A nanobody against the Variovorax toxin ParE1/3/4

We begin with a nanobody of 119 residues, modelled against helices and loops of its target, the toxin ParE1/3/4 from Variovorax.

Here is the target: MSVKGAKRFLVRPRAGAQITAAIQYYAVTMQAPSAARGFVDELQSAYELIKRNPDAGSPRLEAELGMPGLRSWRLPKYPYLIVYFRHPDFVDVVDVPHTRTNYLAALINDLGLP

And here is the starting binder: QLQLVESGGGLVQAGGSLRLSCTASGRASNMGWFRQGPGKEREFVALINWSGDSTHYADSVKGRFTISRDNAKNTLYLQMNSLKSEDTAVYYCAAREPNMSSYRFFGYWGKGTRVTVSS

Predicted structure:
Amino acid sequence: MSVKGAKRFLVRPRAGAQITAAIQYYAVTMQAPSAARGFVDELQSAYELIKRNPDAGSPRLEAELGMPGLRSWRLPKYPYLIVYFRHPDFVDVVDVPHTRTNYLAALINDLGLP
Amino acid sequence: QLQLVESGGGLVQAGGSLRLSCTASGRASNMGWFRQGPGKEREFVALINWSGDSTHYADSVKGRFTISRDNAKNTLYLQMNSLKSEDTAVYYCAAREPNMSSYRFFGYWGKGTRVTVSS
Repeated sequence: MSVKGAKRFLVRPRAGAQITAAIQYYAVTMQAPSAARGFVDELQSAYELIKRNPDAGSPRLEAELGMPGLRSWRLPKYPYLIVYFRHPDFVDVVDVPHTRTNYLAALINDLGLP
Repeated sequence: QLQLVESGGGLVQAGGSLRLSCTASGRASNMGWFRQGPGKEREFVALINWSGDSTHYADSVKGRFTISRDNAKNTLYLQMNSLKSEDTAVYYCAAREPNMSSYRFFGYWGKGTRVTVSS
């Protein structure tokens, strides 16, 4: 457990766009506003947990890709991951992909370019 | 400083096959292939870990391309089957250092080898 000071919580534009798309999918495409609300509630609960303990997320992607600090958190009732870096001073949410997509390829493409 | 040299590019007919090689000057952990088509951004193709038991592919090449490596020769391969015109690109080899202290995902890149798929 590292430093206990307040941590910044940053959601990168790509991750923000994915969150918006997921909400629109449930609320508009599926005409399921209660599912959209449930997704937002689970996302907010996950953000609070990650902010309090950035080490709680799975280290599977760190091990798979060899990227120090890379963690993931699967939403319990929705097929989405929160993919983030735990930096010394902040949490950096880089991706919120649907678990049934080829999200590793997309992440490698986004993070692997010079 | 790890150096990577790609080879095996050339002209091939659609539906054909080609095998690319990338020779590294030393040991590398994860290695991968990227490509850049005419007028397009460079994109991920495939990734393999040191032991070869973990591989990942872009959707556009899954089932057609196979990444592999021979660690005794410090060589990475890409077997490309069922080639399409959209596979036309410069293909780049990329690698991570085994005892990584770099913060970049790939620390080393080759200069690329050109593949042209004609219809």

Numbering runs sequentially along each chain, without an antibody scheme. The binder's framework lies against the target's C-terminal stretch: F44, L47 and H56 meet target I108, while F34, R42 and W109 cover target G112 to P114. Binder Y57 and D59 hydrogen-bond to target N102. From the binder's third variable loop, R96 and F105 reach the region around target L65, G66 and M67. All the structures and binding effects we discuss are computed estimates, which experiments would have to confirm. Each step mutates the best design so far, which we call the parent sequence.

Step 1. We start with N30→W, where the binder's asparagine only grazes target E64 and L65. Under this variant, interaction with the target is predicted to be essentially unaffected. The tryptophan rests against target L65, and contacts shift around the target's tail, but with no evident net benefit. The parent sequence stays.

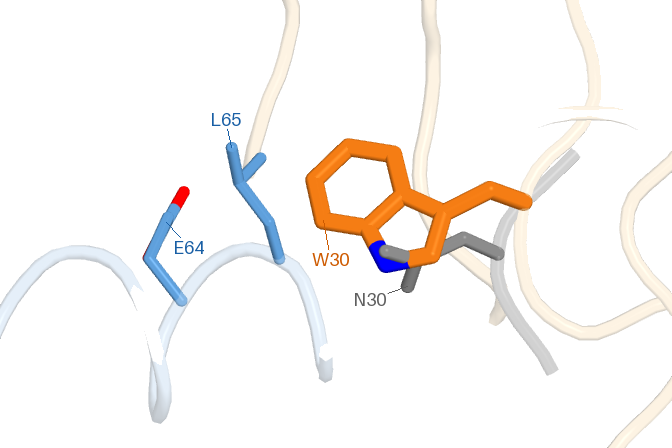
Binder N30→W beside target E64 and L65, with the old side chain in grey, the new one in orange and target residues in blue. These views use one predicted model apiece and draw its polar contacts as dashes; the description keeps to bonds found in a majority of the models.

Step 2. Binder R96 hydrogen-bonds to the backbone of target G66. If R96→E is made, binding is likely to be far poorer. The variant cannot be placed reliably, so we have no new contacts to read. Plausibly, a carboxylate is unwelcome near backbone oxygens and the acidic target E64. We keep arginine.

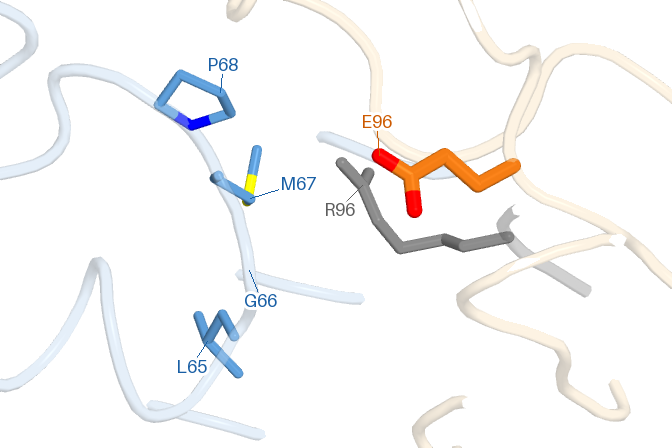
Binder R96→E with target L65, G66, M67 and P68.

Step 3. Now we pair L47→K with F105→Y. Binder L47 lies against target I108, and binder F105 against target L65, M67, I108 and G112. This binder is a far weaker predicted hit than the parent sequence, and we drop it. No dependable arrangement emerges. Burying a charged lysine against isoleucine could be costly, but this step cannot separate the mutations.

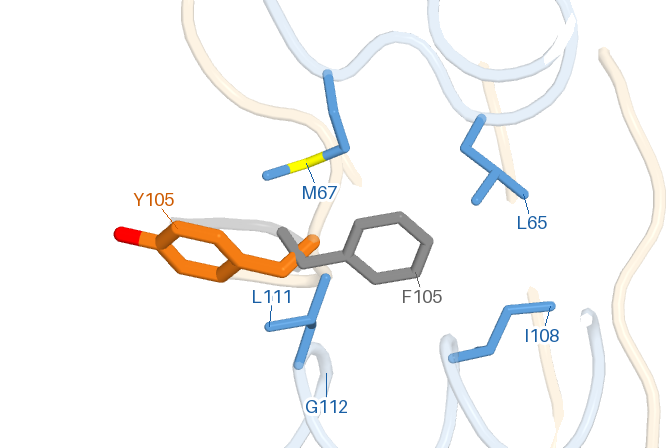
Binder F105→Y, laid onto the earlier design's pose, with target L65, M67, I108, L111 and G112.

Step 4. R96→M replaces the binder arginine that bonds to the backbone of target G66. Under this variant, the interaction is expected to be about the same. Methionine leans on target M67, while binder F105 gains target F85 and leaves L65 and G112. Nonpolar contact may offset the missing hydrogen bond, so a positive charge seems optional here. The parent sequence is unchanged.

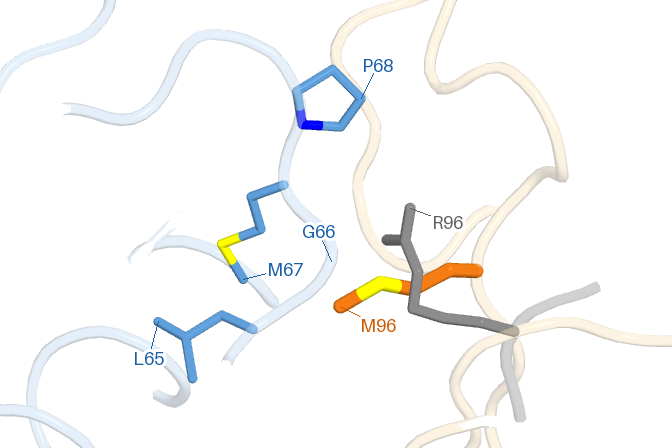
Binder R96→M with target L65, G66, M67 and P68.

Step 5. Binder Y103 just brushes target M67, while F105 sits against target L65, M67, I108 and G112. If Y103→K and F105→Y are made together, binding is likely to be comparable. K103 finds no lasting partner; Y105 keeps target L65 and M67 and hydrogen-bonds to the L65 backbone. Tyrosine is tolerated in this pairing, which casts suspicion on L47→K in step 3. Neither mutation goes forward.

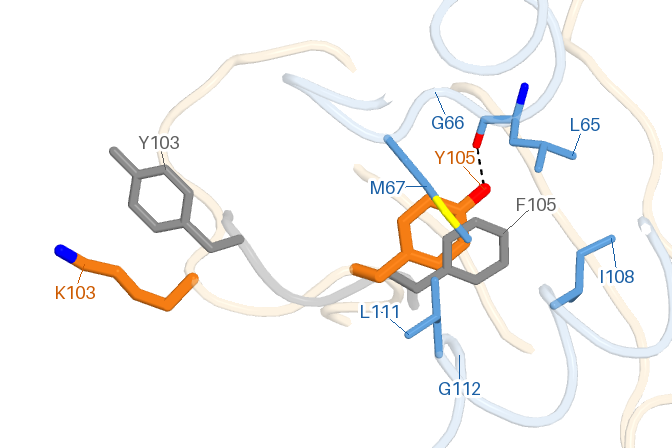
Binder F105→Y and Y103→K with target L65, G66, M67, I108, L111 and G112.

Step 6. N30→H changes the binder asparagine that skims target E64 and L65. This binder is a stronger predicted hit, and becomes the parent sequence. Histidine lies against target L65 and hydrogen-bonds to the E64 backbone. Elsewhere, binder S102 meets target F85, binder W109 meets target G112, and binder F105 trades G112 for a backbone hydrogen bond with target L111. Tryptophan also reached L65, so histidine's smaller ring and added bond may be what matter.

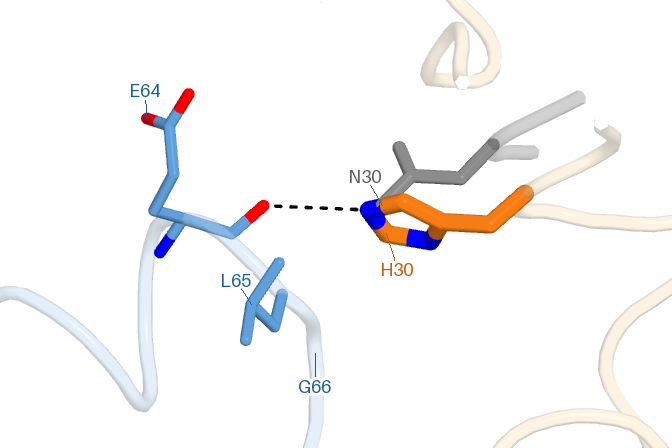
Binder N30→H with target E64, L65 and G66.

Step 7. Next come R96→Y and F105→N. Binder R96 bonds to target G66; binder F105 touches target L65, M67 and L111, with a backbone bond to L111. Under this variant, interaction is predicted to be disfavoured. Y96 bonds to the target's L65 backbone, but N105 hardly reaches L111. Losing a hydrophobic side chain at 105 may outweigh contacts gained elsewhere, though either mutation could contribute. We keep neither.

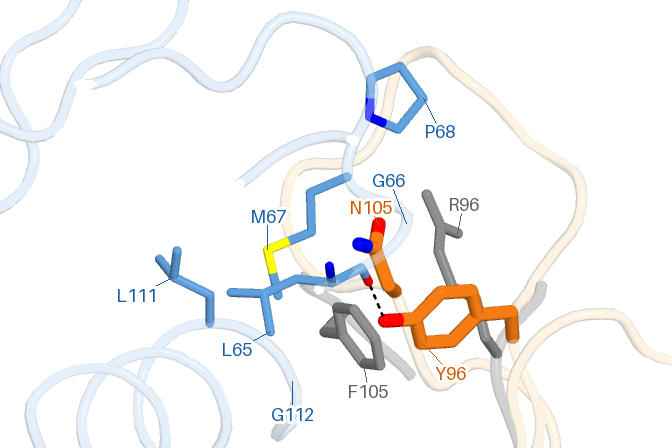
Binder R96→Y and F105→N with target L65 to P68, L111 and G112.

Step 8. Consider again binder R96 and its bond to the backbone of target G66. If R96→D is made, binding is likely to be much poorer, so arginine stays. There is no trustworthy pose to inspect. Both acids fare badly where methionine is tolerated, which suggests that negative charge is the trouble.

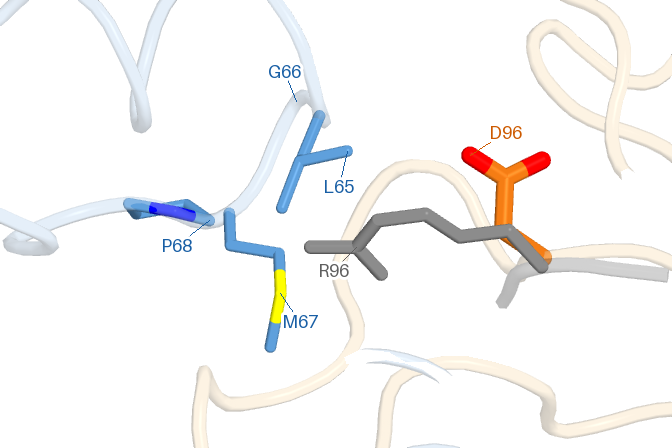
Binder R96→D with target L65, G66, M67 and P68.

Step 9. S101→K replaces a binder serine in faint contact with target M67. The prediction is a stronger hit than the parent sequence, and we carry it forward. The lysine itself holds no steady contact. However, binder Y103 takes over target F85 from binder S102 and hydrogen-bonds to target H87, and binder H56 settles against target I108. The benefit may be indirect, through the shape of the loop.

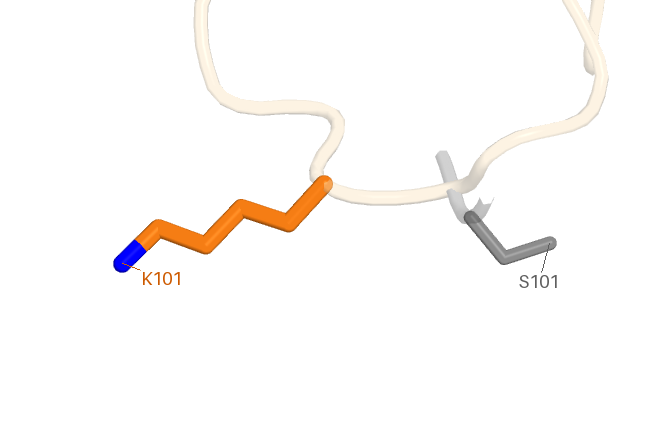
Binder S101→K, with the old binder laid onto the new pose and no target residue close enough to draw.

Step 10. We combine R96→I and R104→Y. Binder R96 bonds to target G66, while binder R104 bonds to the backbone of target L113 and P114 and rests on P114. Under this variant, interaction is expected to be disfavoured. I96 scarcely meets target L65 and G66, Y104 lies against L113 and P114 without hydrogen bonds, and binder Y103 leaves target F85 and H87. The lost bonds may explain it, but we cannot apportion blame. Both arginines stay.

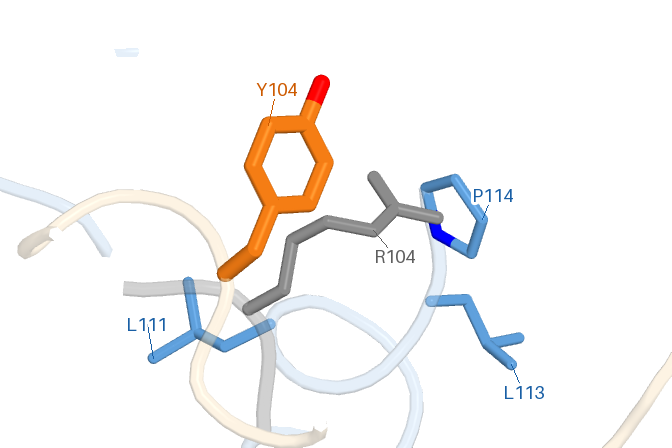
Binder R104→Y with target L111, L113 and P114.

Step 11. Binder S54 hydrogen-bonds to target E64. If S54→D is made, binding is likely to be poorer. The aspartate puts a negative charge beside that glutamate, so repulsion presumably replaces a helpful bond. We keep serine.

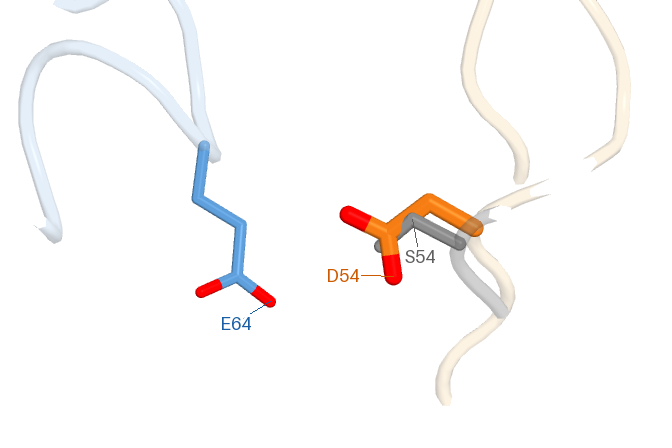
Binder S54→D with target E64.

Step 12. Now take M100→S with F105→L. Binder M100 has no consistent partner; F105 touches target L65, M67 and L111 and shares a backbone bond with L111. This binder is a far stronger predicted hit, and becomes the parent sequence. L105 keeps that bond and nestles against target M67, I108 and L111, while S100 grazes target G66 and P68. Leucine may fit this hydrophobic patch better, and serine may help the loop settle; neither is tested alone.

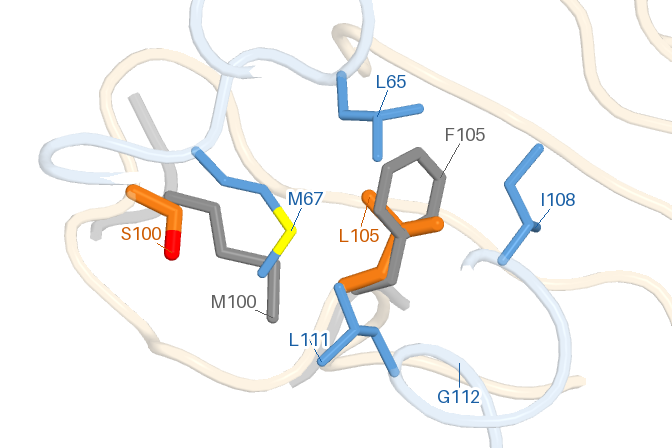
Binder F105→L and M100→S with target L65, M67, I108, L111 and G112.

Step 13. Here we make H30→N and Y103→G. Binder H30 engages target E64 and L65; binder Y103 lies on target F85 and H87, hydrogen-bonding to the latter. Under this variant, interaction is predicted to be strongly disfavoured. N30 bonds to the target's L65 backbone, and G103 only skims target M67, F85 and L111. Losing both rings probably costs packing, and glycine may loosen the loop. The parent sequence stands.

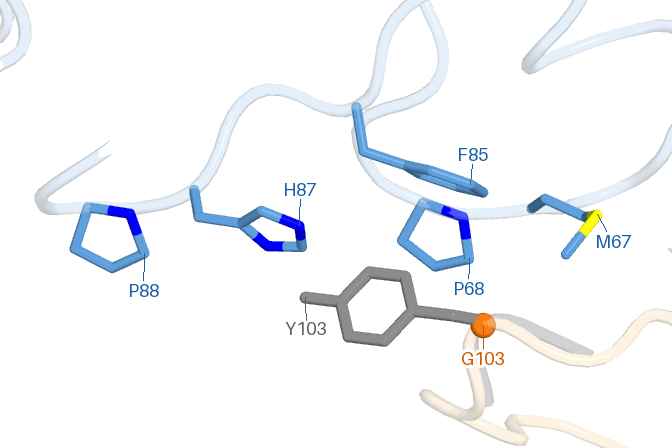
Binder Y103→G with target M67, P68, F85, H87 and P88.

Step 14. Binder K101 now lightly touches target P68. If K101→T is made, binding is likely to be comparable. Threonine touches P68 just as lightly, so the gain in step 9 seems not to require a positive charge. These contacts do not explain why serine fared less well. Lysine stays.

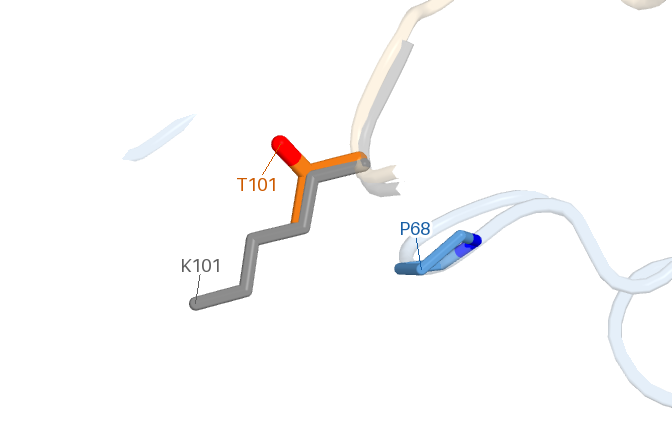
Binder K101→T with target P68.

Step 15. We pair L105→I with F106→H. Binder L105 meets target M67, I108 and L111, with its backbone bond to L111, and binder F106 covers target G112. The result is a far weaker predicted hit than the parent sequence. I105 touches target M67, L111 and G112 but loses I108 and the bond. H106 has no stable contact, and binder H56 leaves target L104. Branching near the backbone at 105, a more polar ring at 106, or both could be responsible. We keep neither.

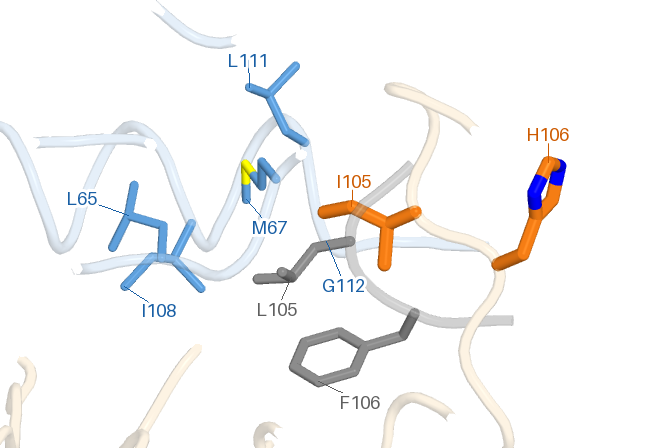
Binder L105→I and F106→H with target L65, M67, I108, L111 and G112.

Step 16. Y103→P replaces the binder tyrosine that lies against target F85 and H87 and bonds to H87. Under this variant, interaction is expected to be disfavoured. Proline merely brushes target M67, F85 and L111. This single mutation suggests that tyrosine matters once it reaches F85 and H87, as it did not in step 5, although proline may also distort the loop. Tyrosine stays.

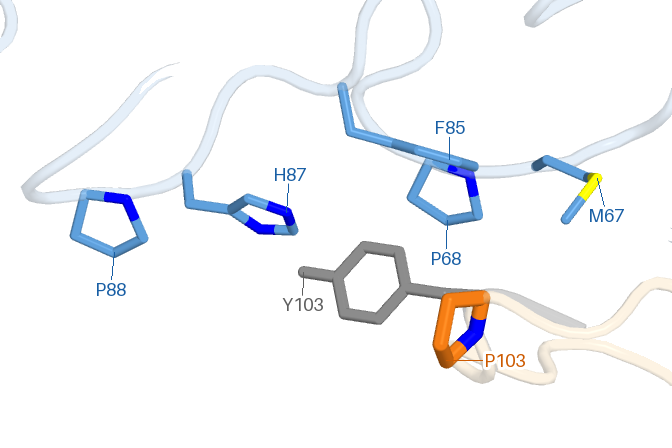
Binder Y103→P with target M67, P68, F85, H87 and P88.

The best design overall is the one from step 12, carrying N30→H, M100→S, S101→K and F105→L. It is predicted to bind far better than the start, and its interface is modelled with confidence.

Here is its sequence: QLQLVESGGGLVQAGGSLRLSCTASGRASHMGWFRQGPGKEREFVALINWSGDSTHYADSVKGRFTISRDNAKNTLYLQMNSLKSEDTAVYYCAAREPNSKSYRLFGYWGKGTRVTVSS

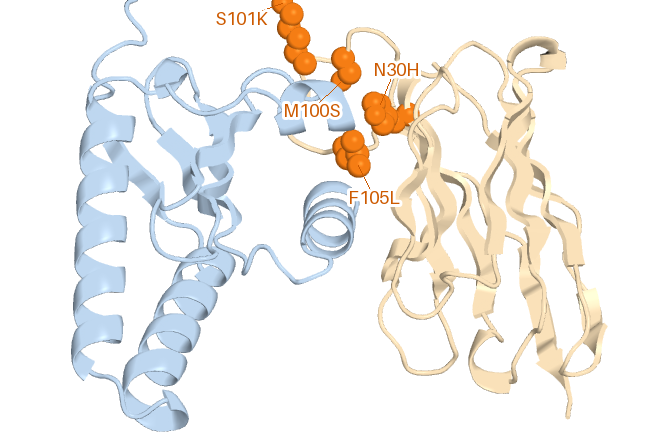
The whole final complex, with the target in pale blue, the binder in pale orange and the side chains that differ from the start as orange spheres.

So what does this target want? The predictions favour hydrophobic cover for target M67, I108 and L111, best supplied here by binder L105 in a loop that also carries S100 and F106. They favour tyrosine at binder 103 against target F85 and H87, histidine at binder 30, and a neutral hydrogen-bond donor at binder 54 facing target E64. Binder R96 and R104 supply bonds to the target's backbone, although methionine is tolerated at 96, and either lysine or threonine serves at 101. Binder F34, R42, F44, L47, H56, Y57, D59 and W109 hold the target's C-terminal stretch, though their individual importance is untested.

The predictions argue against acids at binder 54 and 96, and against proline at 103. More tentatively, because these come from paired mutations, they discourage lysine at 47, glycine at 103, asparagine or isoleucine at 105, histidine at 106, and replacing the arginines at 96 and 104 together.